Engineer: The target is the divalent-cation tolerance protein CutA from Vibrio: MTETPFCMVLTTINSQEGCQAIVSRLLSAQLVACIQTLPINSHYRWEGEICTDQEILLLMKTQSRHYQAVELAIREVHSYEIPQIIQIPVMDGFQAYLHWIETVTLHPEERG

The starting nanobody, numbered sequentially along its chain as the target is: QVQLVESGGGLVQAGGSLRLSCAASGFTFRILSMRWYRQAPGKEREWVAAIVASDGFTYYADSVKGRFTISRDNAKNTVYLQMNSLKPEDTAVYYCNVNTEQDDGRNRGYWGQGTQVTVSA

Analyst: All structures and changes in binding here come from prediction, not measurement.

Engineer: The first round is L32I, in the binder's CDR1. What happens?

Analyst: It is computed to be strongly unfavorable. Leucine rests against E76 on a target helix, but with isoleucine the complex has no reliable pose. The contacts don't explain why so small a change costs so much. The start remains the working design.

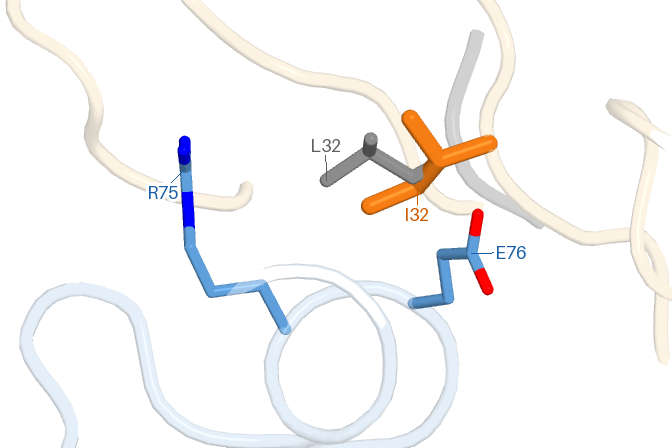
L32I near target R75 and E76, with the old side chain gray, the new one orange and target residues blue. Here and below, any dashes link polar atoms that lie close in one sampled model; a bond that most other predictions lack is treated as absent in the text.

Engineer: What about Y59L, in CDR2?

Analyst: That is superior by the score and becomes the working design. Tyrosine lies against target A21 and V77 and hydrogen-bonds to the V77 backbone. Leucine gives up the bond but keeps the nonpolar contacts, while binder F57 gains contact with target S28. This small hydrophobic patch seems well served by a compact aliphatic side chain.

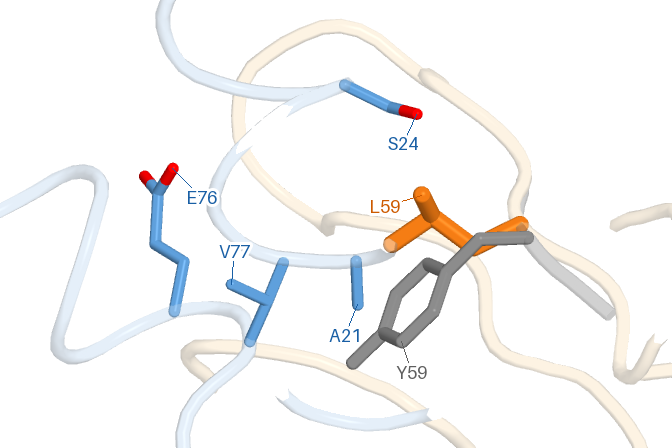
Y59L with target A21, S24, E76 and V77.

Engineer: And N107K, in CDR3?

Analyst: It is far inferior by the score, so N107 stays. The asparagine hydrogen-bonds to target R75 and the Y80 backbone, and pairs main chain to main chain with target E81. The lysine variant cannot be placed with confidence. A long cation probably cannot replace a short amide's bonds, especially beside an arginine.

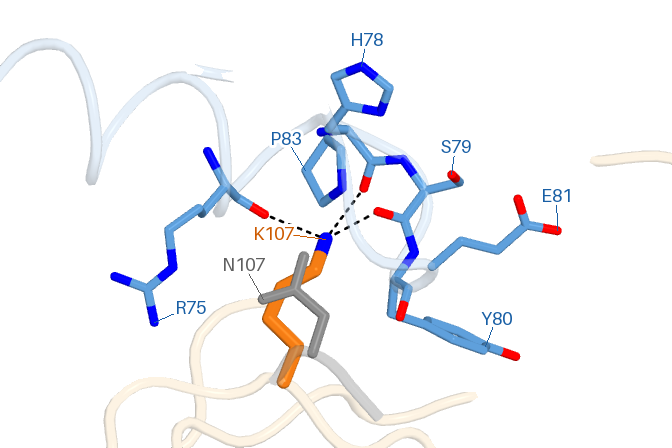
N107K with target R75, H78, S79, Y80, E81 and P83.

Engineer: How do F57Y in CDR2 and N99L and R108N in CDR3 fare together?

Analyst: The set is computed to be favorable, and all three enter the working design. The pose shifts. Binder residue 57 moves from target S24, R25 and S28 to A21. L99 settles against target R75, which the asparagine only grazed. N108 lies against target E81 and hydrogen-bonds to its backbone, whereas R108 had no lasting contact.

Elsewhere, binder Y37 reaches target E81 and bonds to the S79 backbone, binder R35 trades the target's E76 backbone for that of Y80, and binder S54 loses its bonds to target R25 and E76. The grip on the target's loop appears to grow, but no single mutation can take the credit.

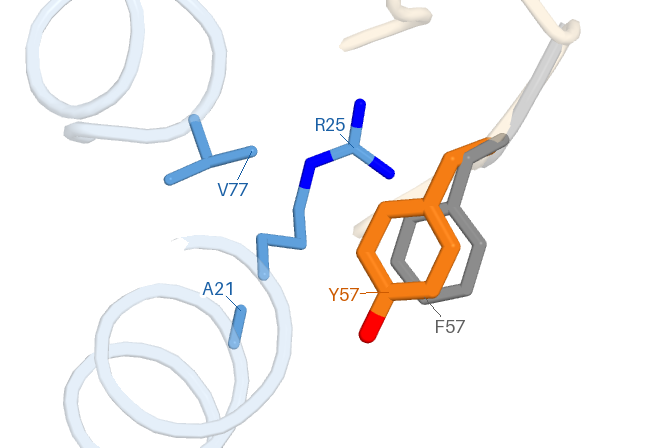
F57Y with target A21, R25 and V77, the old binder laid onto the new pose.

Engineer: What comes of R30H in CDR1 with Q102D and D103Q in CDR3?

Analyst: They are computed to be very unfavorable and are dropped. The original residues only skim the target: R30 at E76, Q102 at R75, and D103 at E71 and R75. Yet the variant has no dependable pose, a loss those faint contacts don't account for.

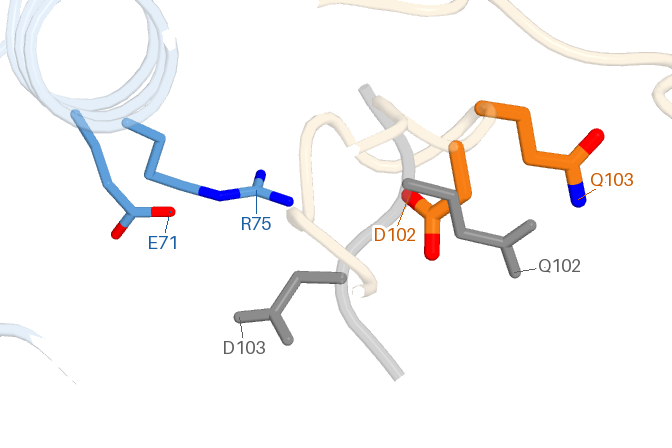
D103Q and Q102D near target E71 and R75, the variant laid onto the earlier pose.

Engineer: What does L59K do?

Analyst: By the score it is much inferior, and leucine stays. L59 now leans on target V77, and with lysine the binder's placement becomes uncertain. A charge is probably costly against that nonpolar surface.

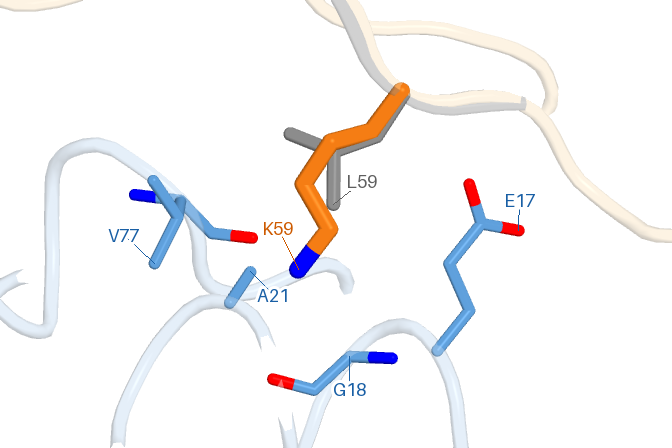
L59K near target E17, G18, A21 and V77, the variant laid onto the earlier pose.

Engineer: And D55E, in CDR2?

Analyst: It is computed to be highly unfavorable, so D55 is kept. Aspartate forms a salt bridge with R25 on a target helix, while glutamate yields no trustworthy complex. Since the charge is unchanged, the extra length may misplace the carboxylate or disturb the CDR2 turn.

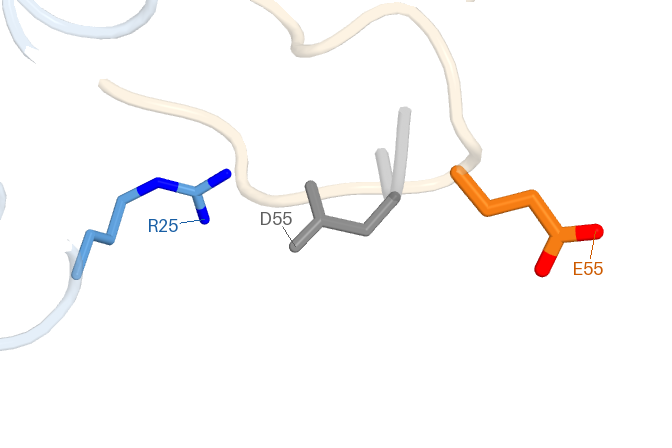
D55E beside target R25, the variant laid onto the earlier pose.

Engineer: Suppose R30H comes with L32K and the CDR3 mutation E101I?

Analyst: The combination is far inferior by the score and is discarded. Binder R30 brushes target E76, L32 sits against it, and binder E101 contacts target L72. The variant has no well-defined pose, and with three charges altered at once, this round cannot single out a cause.

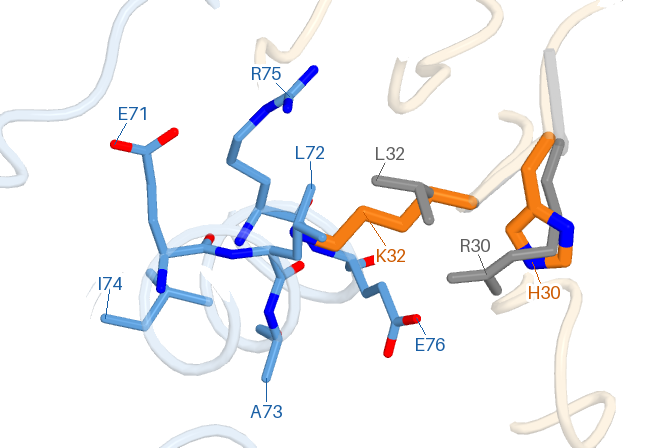
L32K and R30H near target residues E71 through E76, the variant laid onto the earlier pose.

Engineer: How about L32M?

Analyst: That is computed to be strongly unfavorable, leaving leucine in place. Its contact with target E76 gives way to an unreliable pose. Methionine is also hydrophobic, so side-chain shape may matter here as well.

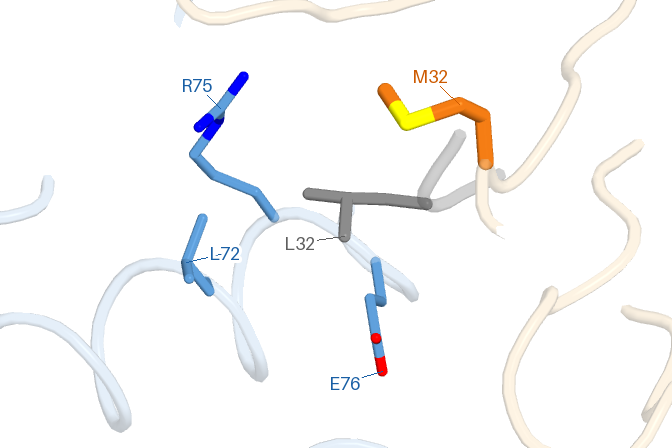
L32M near target L72, R75 and E76, the variant laid onto the earlier pose.

Engineer: What happens with N108K?

Analyst: The score rates it greatly inferior, so N108 stays. Lysine loses the asparagine's contact and backbone hydrogen bond with target E81 and finds no stable partner. The pose shifts: binder R35 and Y37 let go of the target's Y80 and S79 backbones, and binder L32 leaves target E76. Binder S54, L59 and E101 gain contacts with target E76, A21 and R75 respectively, apparently without compensating. Like the earlier arginine, this long cation fails to engage the acidic E81.

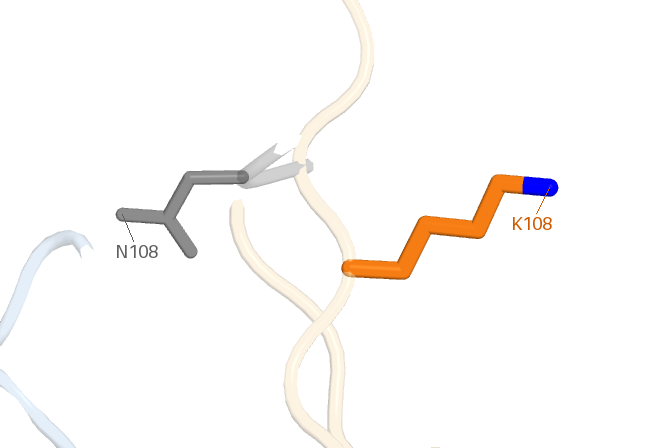
N108K, the old binder laid onto the new pose, with no target residue close enough to draw.

Engineer: And L32K alone?

Analyst: It is computed to be very unfavorable and is not kept. Leucine's contact with target E76 is replaced by an uncertain pose, although lysine could in principle pair with that glutamate. The position seems to need close packing more than charge. This mutation alone could account for the earlier result with R30H and E101I.

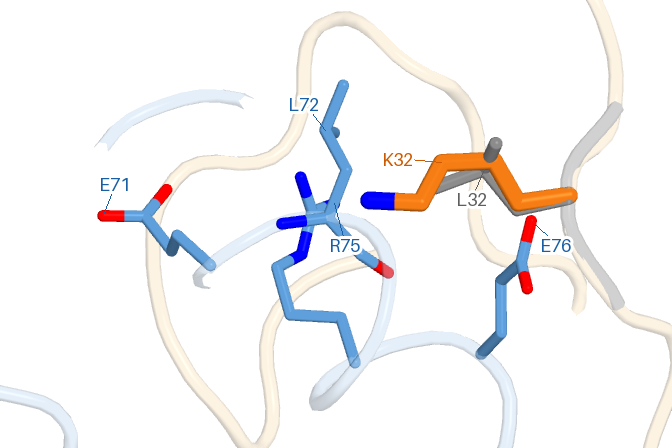
L32K near target E71, L72, R75 and E76, the variant laid onto the earlier pose.

Engineer: What about L59Y, restoring the starting residue?

Analyst: By the score it is far inferior, and L59 remains. Leucine touches target V77, while the tyrosine variant has no convincing placement. Tyrosine did fit in the starting design, so the shifted pose may leave less room for its ring.

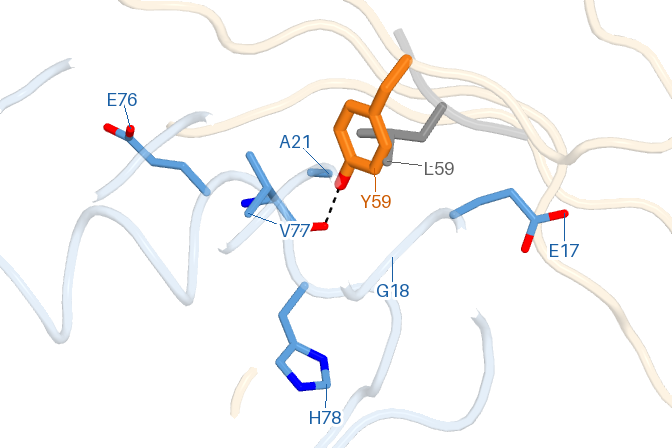
L59Y with target E17, G18, A21, E76, V77 and H78.

Engineer: How do D55N and Y57L do with T100I in CDR3?

Analyst: Together they are computed to be highly unfavorable, and none is carried forward. Binder D55 has its salt bridge to target R25, Y57 covers target A21, and the backbone of binder T100 hydrogen-bonds to target R75. The variant's pose is unresolved. Neutralizing the aspartate could contribute, but the effects can't be separated.

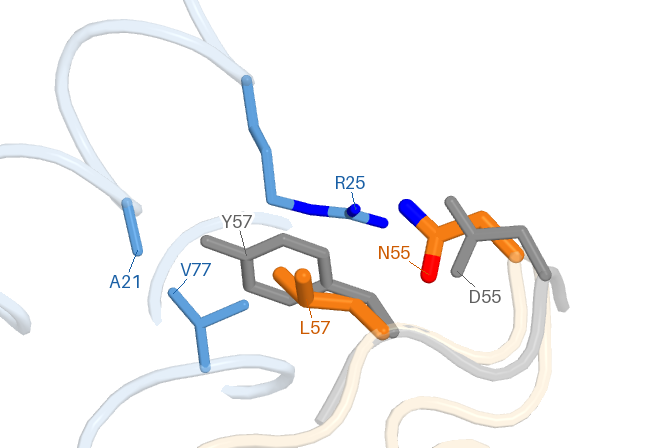
Y57L and D55N near target A21, R25 and V77, the variant laid onto the earlier pose.

Engineer: What does L32I do in the present working design?

Analyst: This time it is superior by the score, and it is adopted. Where leucine meets only target E76, isoleucine nestles against L72, R75 and E76, though binder R35 loses its bond to the target's Y80 backbone. The same mutation fared very poorly in the first round. The intervening mutations and pose shift plausibly let its branched side chain fit against the helix.

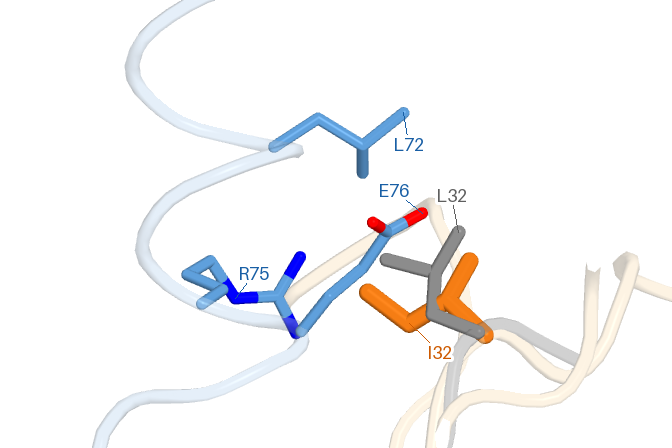
L32I with target L72, R75 and E76.

Engineer: And I32L with V52L and Y57F in CDR2?

Analyst: That set is computed to be strongly unfavorable, so the working design is unchanged. Leucine at 32 only brushes target L72 and E76, and F57 keeps target R25 but loses A21. L52 adds target V77 to valine's contacts with R25 and E76.

Binder S54 gains a bond to target R25, and binder L99 reaches target E76. However, binder S33 and Y37 lose their packing against target E76 and E81, and binder K65 loses its salt bridge to target E17. The looser fit at 32 agrees with the previous round, but may be only part of the cause.

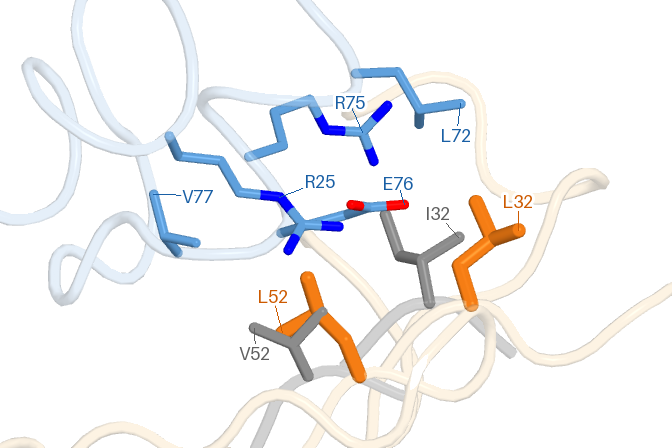
V52L and I32L with target R25, L72, R75, E76 and V77.

Engineer: What about D103R?

Analyst: It is computed to be roughly neutral, and D103 stays. Aspartate hardly reaches target R75, whereas arginine hydrogen-bonds to target Q68 and forms a salt bridge with target E71. Binder R35 also gains bonds to the target's R75 and E76 backbones. The new polar contacts may merely repay the cost of shedding water and ordering a flexible side chain.

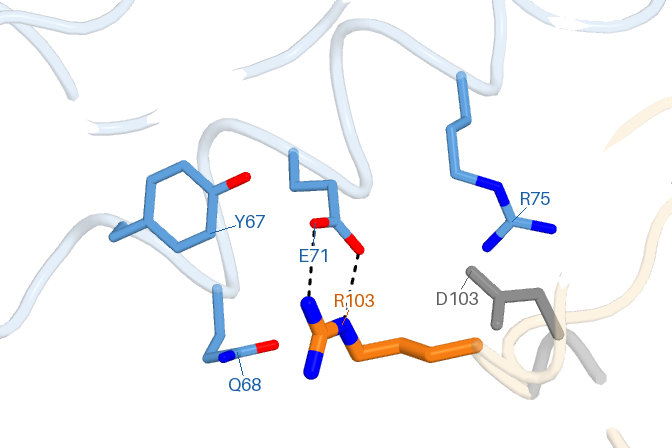
D103R with target Y67, Q68, E71 and R75.

Engineer: And T100I by itself?

Analyst: It is much inferior by the score, so threonine is retained. The backbone bond from residue 100 to target R75 disappears, and isoleucine makes no persistent contact. Binder R35 and N107 gain bonds to R75, but binder I32, R35 and Y37 lose contacts with target R75, H78 and E81 respectively. Since the bond at 100 uses the main chain, threonine probably helps by shaping CDR3.

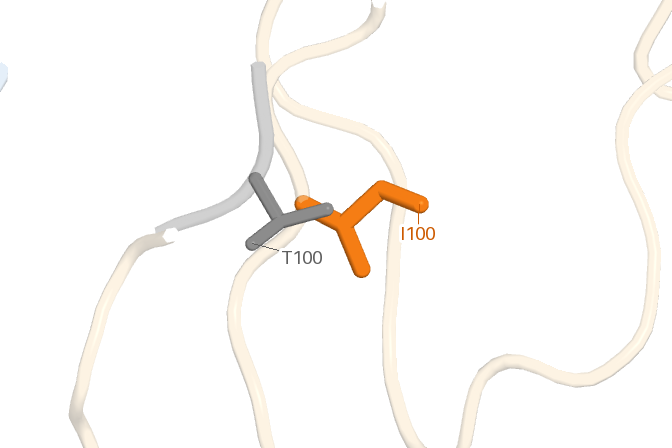
T100I, with no target residue close enough to draw.

Engineer: What does N108D do?

Analyst: It is computed to be unfavorable, and N108 is kept. Asparagine hydrogen-bonds to target R75 and the E81 backbone. Aspartate loses those bonds and puts a negative charge near E81, while binder Y57 loses contact with target A21. Repulsion and the missing amide donor are likely reasons.

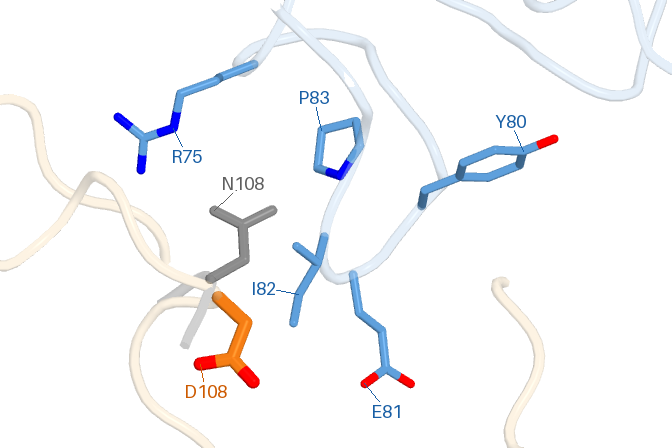
N108D with target R75, Y80, E81, I82 and P83.

Engineer: Which design comes out best overall?

Analyst: The one carrying L32I, F57Y, Y59L, N99L and R108N. It is far superior to the start by the score, and its interface is predicted with confidence.

Its sequence is: QVQLVESGGGLVQAGGSLRLSCAASGFTFRIISMRWYRQAPGKEREWVAAIVASDGYTLYADSVKGRFTISRDNAKNTVYLQMNSLKPEDTAVYYCNVLTEQDDGRNNGYWGQGTQVTVSA

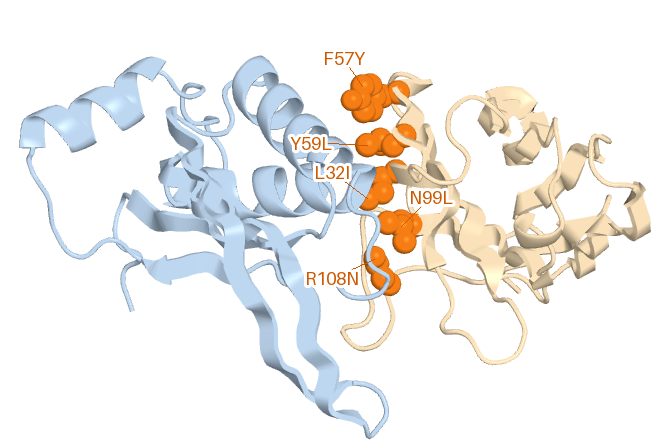
The final complex, target pale blue and binder pale orange, with side chains that differ from the start as orange spheres.

Engineer: So what does this target want from a binder?

Analyst: The predictions favor close packing on its helices and hydrogen bonds to the neighboring loop's backbone. For the helices, that means isoleucine at binder 32 against target L72, R75 and E76, leucine at 59 on target V77, and aspartate at 55 paired with target R25. Binder V52 and Y57 also contact R25, though neither is tested alone. Binder S33 bonds to the target's E76 backbone, and threonine at 100 appears to position the binder's main chain for target R75.

Along the loop, the modelled interface favors a neutral amide at binder 108, linking target R75 and the E81 backbone. Binder R35 and Y37 bond to the target's H78 and S79 backbones. The framework adds W47 against target S79, W111 and R45 at target E81, and K65 paired with target E17, although binder D62 brings a like charge near E17.

The predictions argue against lysine at binder 32, 59, 107 or 108, methionine at 32, glutamate at 55, tyrosine at 59, isoleucine at 100 and aspartate at 108. An added peripheral salt bridge from 103 brings no clear computed gain. These preferences can depend on the rest of the binder, as the opposite outcomes of L32I show.